# Editing a nanobody against an Acinetobacter AraC/XylS-type protein

A tryptophan on a target helix offers the nanobody both a broad aromatic face and a hydrogen-bond donor. Around it lie methionines and leucines, with charged residues nearby. The target is an HTH araC/xylS-type domain-containing protein from Acinetobacter, and the sequence used may be one domain of it.

Target sequence: MDFIELRLDYLHQHPADQSSLQQLAERVNLTERTLARYSQKELGMSLHEWRQRLKVMQAMSLLNAAHSVESIAFDLGYANASAFINMFKRWMGSTPDQFRKRYTVNE

Starting nanobody (VHH) sequence: QVQLQESGGGLVMTGGSLRLSCAVSGRTFSLFVSAWFRQAPGKEREFVSGMFVFVDFTYSADSVKDRFTISRDKTKNTVYLQMNSLKPEDTAVYYCAAAQGLNIEPNMGADGMDYWGQGTQVTVSS

This is the structural model for those sequences.
Amino acid sequence: MDFIELRLDYLHQHPADQSSLQQLAERVNLTERTLARYSQKELGMSLHEWRQRLKVMQAMSLLNAAHSVESIAFDLGYANASAFINMFKRWMGSTPDQFRKRYTVNE
Amino acid sequence: QVQLQESGGGLVMTGGSLRLSCAVSGRTFSLFVSAWFRQAPGKEREFVSGMFVFVDFTYSADSVKDRFTISRDKTKNTVYLQMNSLKPEDTAVYYCAAAQGLNIEPNMGADGMDYWGQGTQVTVSS
């Protein structure tokens, strides 16, 4: 529980991080297989899926704070705005701009 | 395996305030959404207020958005609903709910929730 929590806090604080599962495991002296197993047990999903969901949530927060789509893409570690837009649309069913117009009233 | 336990309901006068609590236990890191729903007698369960657990993003139904505030205490794994300026039409059983999915509909539809509490009665008298 505690080391998983520290891992999740790290990823939350480093949204552009591109560390592989192996690199994350090495940082806590675990094998990749062991980290994957603990992630599935404690999260109910893969760490990769958890990271993607976190990025979508962070994107929604930044959109609500009036950040540009380009700056959000950069902050979350995407190569360009198009890559971010495709990811966001896949998860949310709408583009970042459509989300901002529909759900962030007053901005 | 997640458990939700509401508390803080009761009887209050019109114009009064209540704070509902929802203690969350079990596999809490798997949850991305926390929400409150309510159900008045003879009515369908309706969305009240919701939030994403890991970011500062909350949303409330239009009928309550100026009066009710959802919040979370990370250290206690507890979700709150602060209800101010209560009206008789707020009388209902209030349910805490949580989800692993990213349901972002304006009313955060009940069908998207994975876990439910038992409910707590709120009664607002004239």
């Amino acid at each position: 529980m505690d080391f998983i929590e520290l891992r999740l806090d790290y990823l939350h604080q480093h949204p552009a991080d591109q560390s592989s599962l192996q690199q994350l495991a090495e940082r806590v002296n675990l094998t990749e297989r062991t980290l994957a197993r603990y992630s599935q047990k404690e999260l109910g999903m893969s760490l990769h899926e958890w990271r993607q969901r976190l990025k979508v949530m962070q994107a929604m927060s930044l959109l609500n704070a009036a950040h540009s789509v380009e700056s959000i893409a950069f902050d979350l570690g995407y190569a360009n705005a198009s890559a971010f837009i495709n990811m966001f649309k896949r998860w949310m069913g709408s583009t970042p701009d459509q989300f901002r117009k529909r759900y962030t009233v007053n901005e | 395996q997640v458990q939700l336990q509401e508390s803080g309901g009761g009887l209050v006068m019109t114009g009064g305030s209540l704070r509902l609590s929802c203690a969350v236990s079990g596999r809490t890191f798997s949850l991305f959404v926390s929400a409150w729903f309510r159900q008045a007698p003879g009515k369908e369960r309706e969305f009240v207020s919701g939030m994403f657990v890991f970011v500062d993003f909350t949303y409330s139904a239009d009928s309550v958005k100026d009066r009710f505030t959802i919040s979370r205490d990370k250290t206690k794994n507890t979700v709150y609903l602060q209800m101010n300026s209560l009206k008789p039409e707020d009388t209902a059983v209030y349910y805490c709910a949580a989800a692993q999915g990213l349901n972002i509909e304006p009313n955060m539809g009940a069908d998207g929730m994975d876990y439910w509490g038992q409910g707590t009665q709120v009664t607002v008298s004239s």

All structures and changes in binding described here are computed, and none has been checked by experiment. Numbering runs sequentially along each chain and follows no antibody scheme. Every edit is in the binder, and each design is compared with the parent sequence, meaning the best one so far.

## Design 1: F32L, Q100N

With F32L in CDR1 and Q100N in CDR3, the nanobody is predicted to bind more weakly. In the parent sequence, Phe32 lies against the target's Met45, Trp50, Arg53 and Met57, while the backbone of Gln100 hydrogen-bonds to that same arginine. The edited binder cannot be placed reliably, so its contacts are unknown. Losing the ring could leave a hydrophobic patch underfilled, but either edit may be responsible.

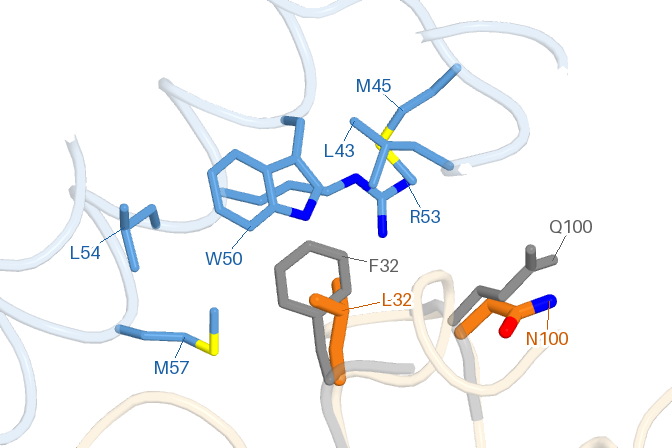
F32L and Q100N near target Met45, Trp50, Arg53 and Met57, with old side chains gray, new ones orange and target residues blue. Each close-up shows one of several predicted models, with close polar atoms joined by dashes; only those that persist from model to model count as bonds in the text.

## Design 2: L31V, F54Y, N103D

The combination of L31V, F54Y and N103D is predicted to bind more tightly. In CDR2, Tyr54 does what the phenylalanine did, resting against target Trp50, Leu54 and Met57 and bonding to His12 through its backbone. Binder positions 31 and 103 make no lasting contact before or after. Elsewhere, Phe29 gains target Leu43, while binder Leu102 loses target Met57 and Ile104 loses its hydrogen bond to target Tyr103. These shifts do not clearly explain the gain. All three edits enter the parent sequence.

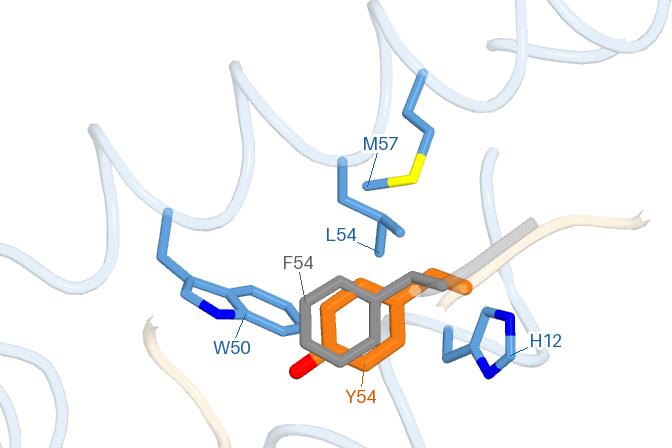
F54Y beside target His12, Trp50, Leu54 and Met57.

## Design 3: Q100S

Q100S alone gives tighter predicted binding and is carried forward. Serine keeps glutamine's backbone hydrogen bond to target Arg53 and adds no contact. A small polar side chain may let CDR3 settle more easily beside the arginine, though the contacts themselves show no reason for the improvement.

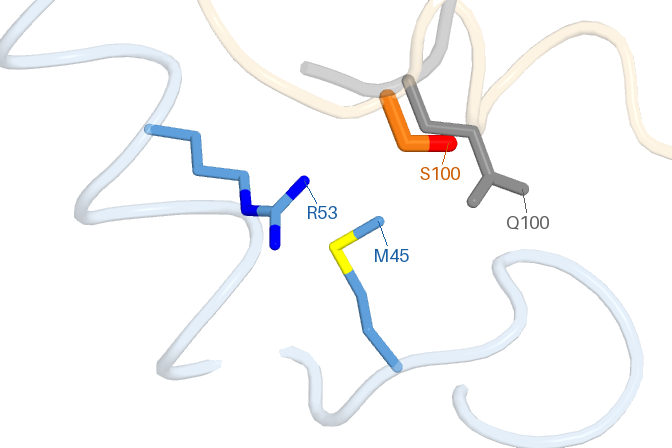
Q100S with target Met45 and Arg53.

## Design 4: R27Y

Making R27Y in CDR1 weakens predicted binding. Arg27 hydrogen-bonds to the backbone of target Lys41 and lies along Glu42 and Gly44, whereas tyrosine holds on to none of them. The target's helix ends here, and a long, flexible, positive side chain probably suits its exposed carbonyls and nearby glutamate better than a rigid ring does. Arg27 stays.

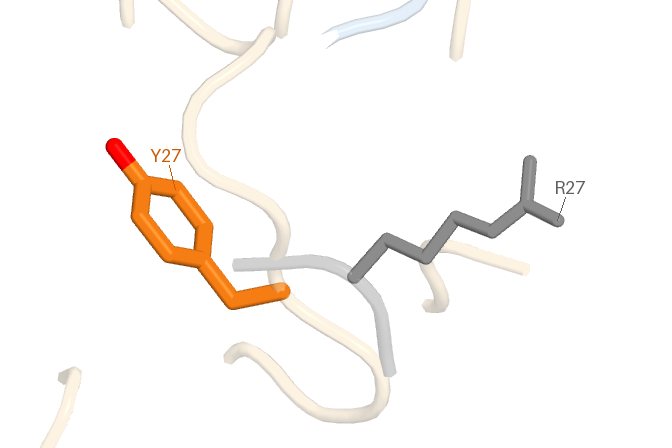
R27Y, with the old binder laid onto the new pose and no target residue close enough to draw.

## Design 5: Y54R

The Y54R design is predicted to bind much more weakly. Tyr54 covers target Trp50, Leu54 and Met57, and with arginine in its place no trustworthy binding geometry emerges. This surface is largely nonpolar, so the likely cost is that of exchanging a well-fitted ring for a charge that needs water or an acidic partner.

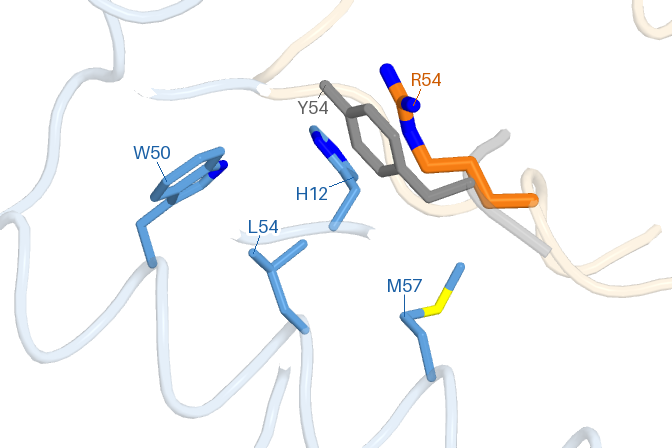
Y54R among target His12, Trp50, Leu54 and Met57.

## Design 6: S30G, V55I, D56E

Together, S30G, V55I and D56E lead to weaker predicted binding. Ser30 rests against target Leu43, while glycine only grazes Glu42, Leu43 and Met45. Ile55 retains valine's contacts with target Met57, Gln58 and Ser61 and also reaches Met60. Glu56 loses the faint touch that aspartate had on target Ser61. A looser CDR1 might outweigh the extra hydrophobic contact, but the three effects cannot be separated.

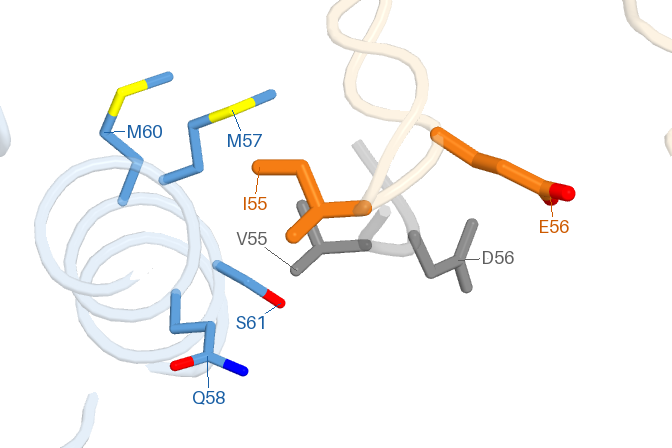
V55I and D56E near target Met57, Gln58, Met60 and Ser61.

## Design 7: R27T, S100M, I104L

A binder carrying R27T, S100M and I104L is predicted to bind more weakly. Thr27 only brushes target Glu42 and makes no bond to the Lys41 backbone. Met100 preserves the backbone bond to target Arg53, and Leu104 settles against target Phe99 and Tyr103, where isoleucine was scarcely in contact. The loss of arginine's reach is a plausible cause, given design 4, although methionine also replaces a favorable serine.

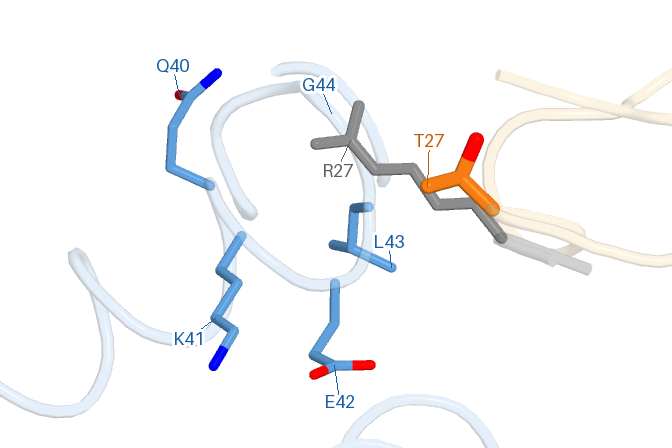
R27T beside the target stretch from Gln40 to Gly44.

## Design 8: F29Y, S30I, F57Y

Predicted binding is far weaker after F29Y, S30I and F57Y. In the parent sequence, Phe29 contacts target Glu5, Leu8 and Leu43 and bonds to Trp50 through its backbone. Ser30 adjoins target Leu43, and Phe57 lies against target Asn64 and Phe99. The new complex is too uncertain to read. Added hydroxyls may be hard to accommodate, or isoleucine may crowd CDR1.

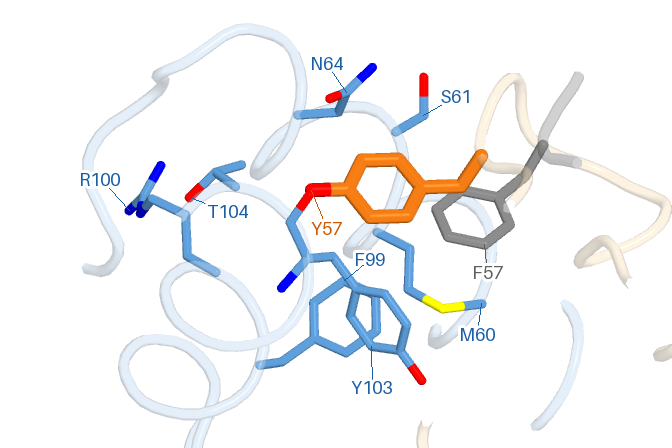
F57Y near target Met60, Asn64, Phe99 and Tyr103.

## Design 9: R27Y, S30I, E105T

R27Y, S30I and E105T together are predicted to bind much more weakly. No dependable pose is found. Besides altering the CDR1 contacts with the target's helix end, this design removes Glu105, which forms a salt bridge with target Arg102 and hydrogen-bonds to and rests against target Tyr103. Threonine is short and uncharged, and cannot replace the salt bridge. The drop exceeds that of R27Y alone, suggesting that at least one of the other edits adds to it.

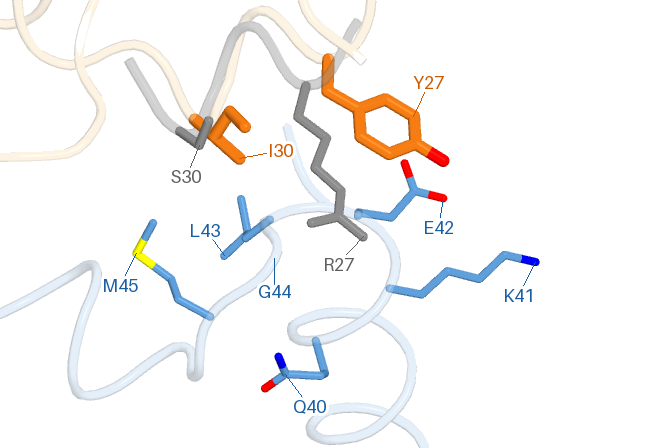
R27Y and S30I beside target residues Gln40 to Met45.

## Design 10: F32Q, F57N, S100T

The edits F32Q, F57N and S100T sharply weaken predicted binding. The model cannot settle on a placement for this binder. Polar amides replace both the ring next to target Trp50 and Met57 and the ring next to target Phe99, which probably removes much nonpolar burial. Threonine also adds a branch at the position whose backbone bonds to target Arg53, with unknown effect.

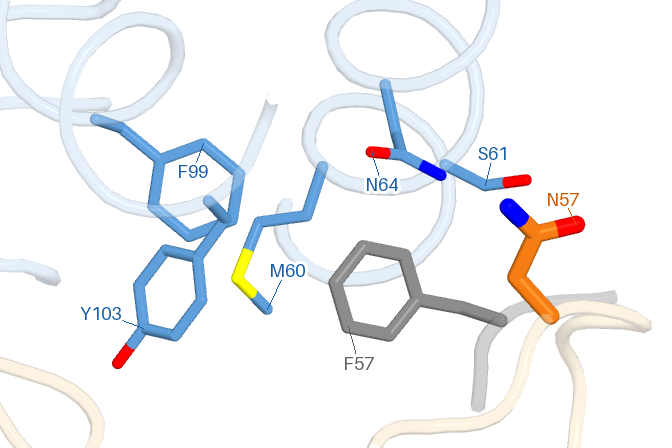
F57N near target Met60, Asn64, Phe99 and Tyr103, with the variant laid onto the earlier design's pose.

## Design 11: Y54I, L102G

With Y54I and L102G, the design is expected to bind far more weakly. Its pose is unreliable, leaving only the old contacts as a guide. Binder Leu102 sits against target Arg53, Val56 and Met57, and glycine has no side chain to fill that space. Isoleucine at 54 remains hydrophobic but lacks the flat face that tyrosine presents to the target's Trp50 patch. Either loss could matter.

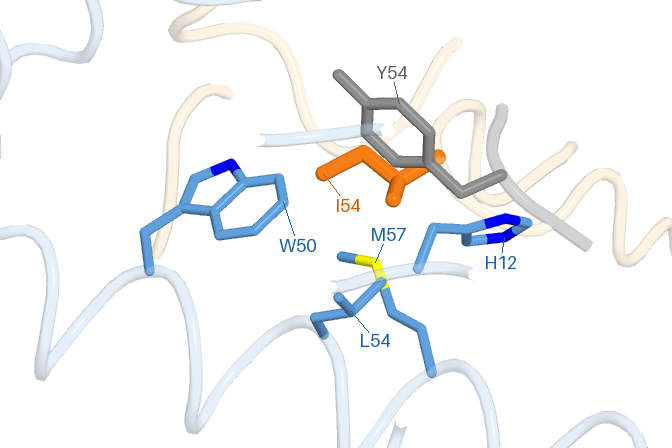
Y54I with target His12, Trp50, Leu54 and Met57.

## Design 12: S30V

The single edit S30V is predicted to bind more weakly. Valine touches target Leu43 just as serine does, but binder Phe32 loses its contact with target Met45. A branched side chain may nudge CDR1 out of position. Since the designs with glycine or isoleucine here also fare worse, serine's small size and hydroxyl may both help shape the loop.

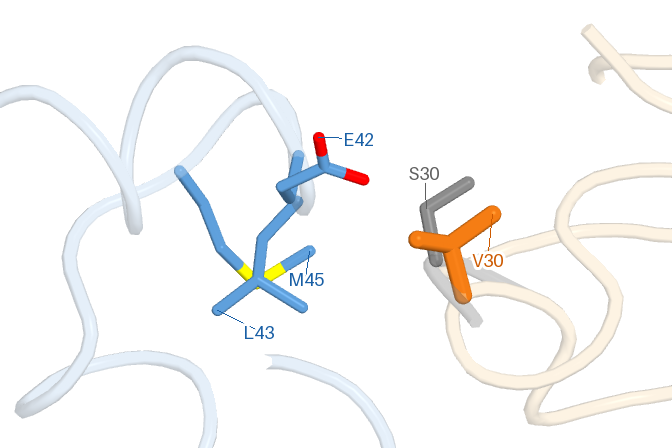
S30V next to target Glu42, Leu43 and Met45.

## Design 13: R27D, S100A, L102I

Weaker binding is predicted for R27D, S100A and L102I. Asp27 gives up the bond to the target's Lys41 backbone and brings a negative charge close to target Glu42. Ala100 keeps the backbone bond to target Arg53. Ile102 retains leucine's contacts and adds target Trp91, while Ile104 gains target Phe99. Charge repulsion is the most evident liability, and the added hydrophobic contacts do not rescue the combination.

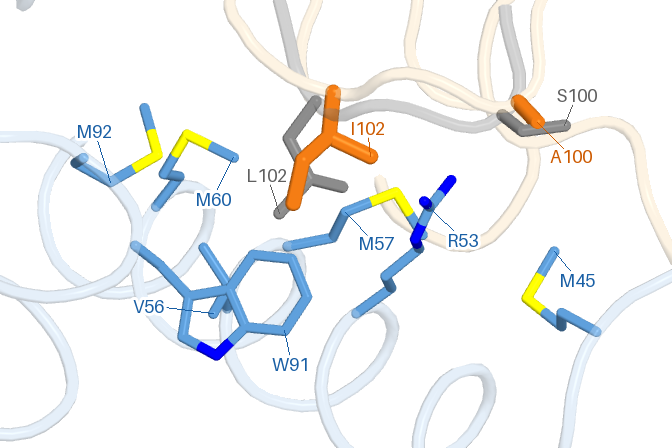
L102I and S100A near target Arg53, Val56, Met57 and Trp91.

## Design 14: S30A, F32H, E105Q

S30A, F32H and E105Q produce a large fall in predicted binding strength. The pose shifts, Ala30 leaves target Leu43, and His32 keeps only a glancing contact with target Trp50. Gln105 abandons target Arg102 and Tyr103 for Met92, bonding to its backbone.

Binder Phe29 also loses its bond to target Trp50, and Tyr54 slips off target Leu54 and Met57. New contacts, including a salt bridge from Arg27 to target Glu42, do not compensate. A more polar ring at 32 and a neutral residue at 105 may together loosen the binder's seating.

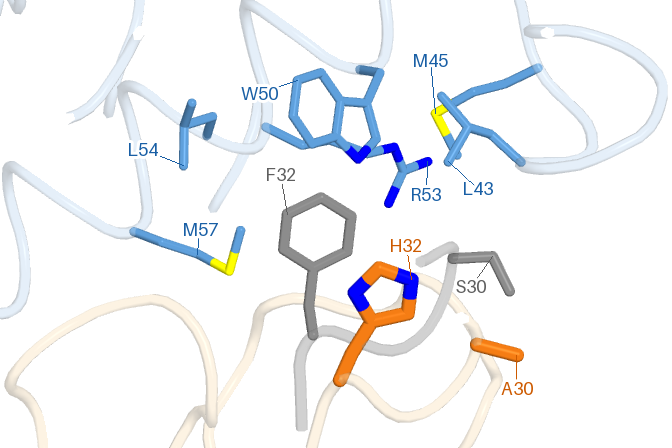
F32H and S30A near target Leu43, Met45, Trp50, Arg53 and Met57.

## Design 15: V55I, A99T, G109R

The design with V55I, A99T and G109R is predicted to bind more tightly. Ile55 keeps target Met57 and Ser61 and exchanges Gln58 for Met60, a reasonable partner for a larger aliphatic side chain. Binder positions 99 and 109 stay clear of the target, yet CDR3 gains contacts, with Asp103 meeting target Met92 and Ile104 meeting target Phe99. Ser30 loses target Leu43. V55I also appeared in the weaker design 6, so it cannot take the credit alone. All three edits join the parent sequence.

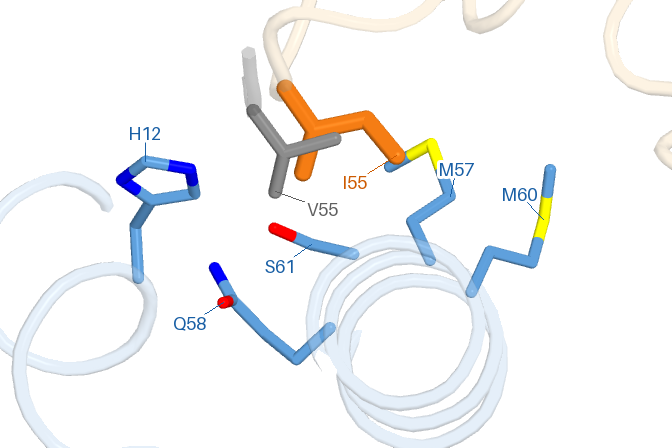
V55I with target His12, Met57, Gln58, Met60 and Ser61.

## Design 16: T58E, G101D

Adding T58E and G101D leaves predicted binding essentially unchanged. Position 58 has no persistent contact with either side chain, and Asp101, like glycine, only skims target Arg53. Opposite charges are nearby but form no salt bridge. Binder Ser30 regains target Leu43 as Tyr54 loses target Trp50. Neither edit is kept.

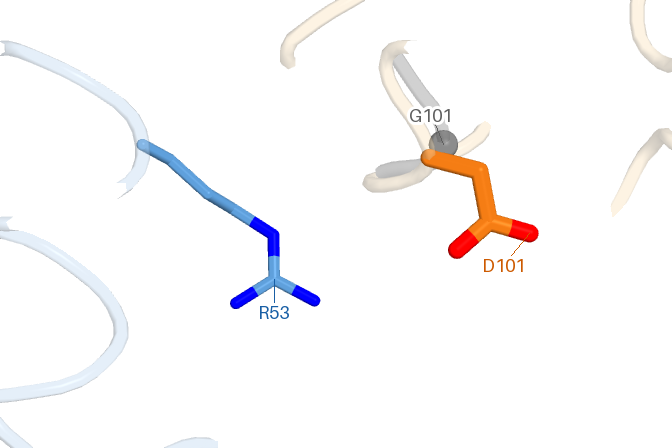
G101D beside target Arg53.

## Design 17: R27F, I104S

Once R27F and I104S are made, the nanobody is predicted to bind more weakly. Phe27 touches only target Gly44, giving up the Lys41 backbone bond and the contacts with Glu42 and Leu43. Ser104 trades isoleucine's packing against target Phe99 and Tyr103 for backbone hydrogen bonds to Met92 and Tyr103. Binder Phe57 also reaches target Tyr103. The new interactions apparently do not repay the loss of arginine and of hydrophobic cover.

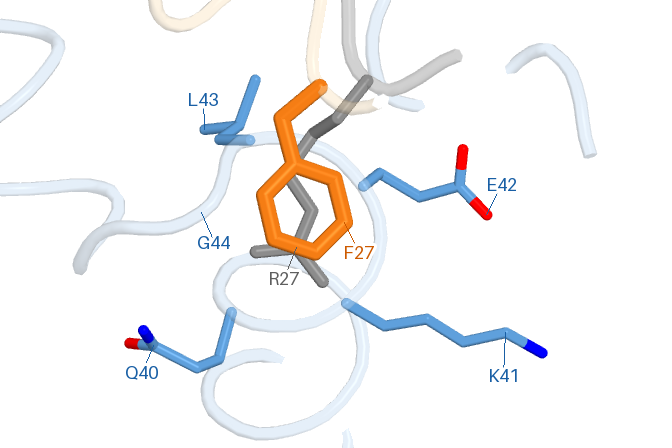
R27F alongside target residues Gln40 to Gly44.

## Design 18: F29L, P106R

Tighter binding is predicted with F29L and P106R. Leu29 keeps the contact with target Leu43 and the backbone bond to Trp50, but no longer reaches Glu5 or Leu8. Neither proline nor arginine at 106 holds a contact. Binder Phe57 gains target Tyr103 and Ile104 gains target Met92, while Tyr54 loses its His12 bond and Trp50 contact. The binder may be leaning toward the target's C-terminal patch, though which edit drives this is unresolved. Both are carried forward.

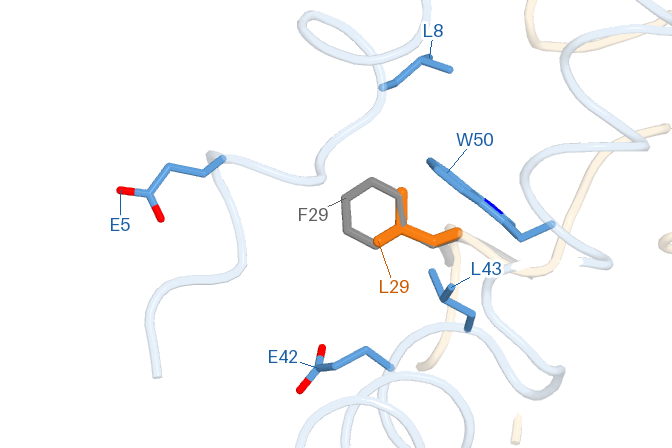
F29L among target Glu5, Leu8, Glu42, Leu43 and Trp50.

## Design 19: L29V, F32G, F52A

The set L29V, F32G and F52A is predicted to bind much more weakly. Val29 makes only fleeting contacts and loses the backbone bond to target Trp50. Gly32 merely grazes target Arg53, and Ala52 hardly reaches target Met60, whereas Phe52 covered both Met57 and Met60. Binder Leu102 also loses target Arg53. Shrinking these side chains together probably hollows out the hydrophobic center of the interface.

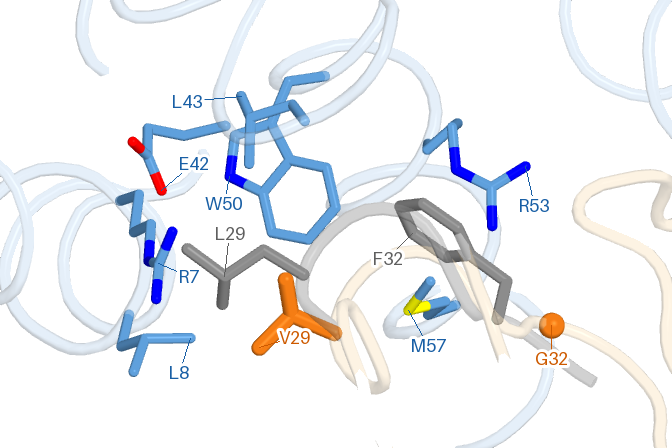
L29V and F32G near target Leu8, Leu43, Trp50, Arg53 and Met57.

## The resulting nanobody

Design 18 is the best overall, carrying F29L, L31V, F54Y, V55I, A99T, Q100S, N103D, P106R and G109R. It is predicted to bind far more tightly than the starting nanobody, with moderate confidence in the modelled interface.

Final sequence: QVQLQESGGGLVMTGGSLRLSCAVSGRTLSVFVSAWFRQAPGKEREFVSGMFVYIDFTYSADSVKDRFTISRDKTKNTVYLQMNSLKPEDTAVYYCAATSGLDIERNMRADGMDYWGQGTQVTVSS

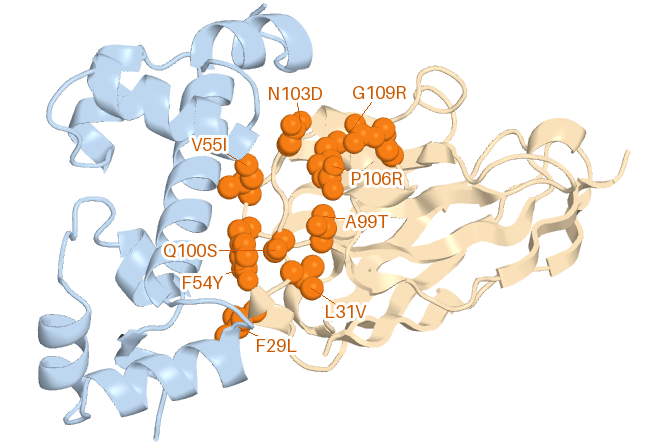
The whole final complex, with the target pale blue, the binder pale orange and side chains that differ from the start shown as orange spheres.

## What this target wants

The predictions favor broad hydrophobic cover of the target surface running from Trp50 through Met57 to Met60. The binder supplies it with rings at Phe32, Phe52 and Tyr54, supported by the aliphatic Leu29, Ile55 and Leu102. Binder Phe57 and Ile104 extend that cover to target Phe99 and Tyr103.

At the edges, the models favor specific polar partners: Arg27 for the target's Lys41 backbone near Glu42, and Glu105 for target Arg102 and Tyr103. Serine is preferred at binder positions 30 and 100, the latter bonding to target Arg53 through its backbone.

The changes to avoid, according to the predictions, are arginine at 54, valine at 30, replacement of Arg27 (an acid there faces Glu42), and smaller or more polar substitutes for the central rings. Direct support comes only from the single edits at 27, 30, 54 and 100. The other preferences are inferred from combinations, and several retained edits make no contact that would explain a benefit.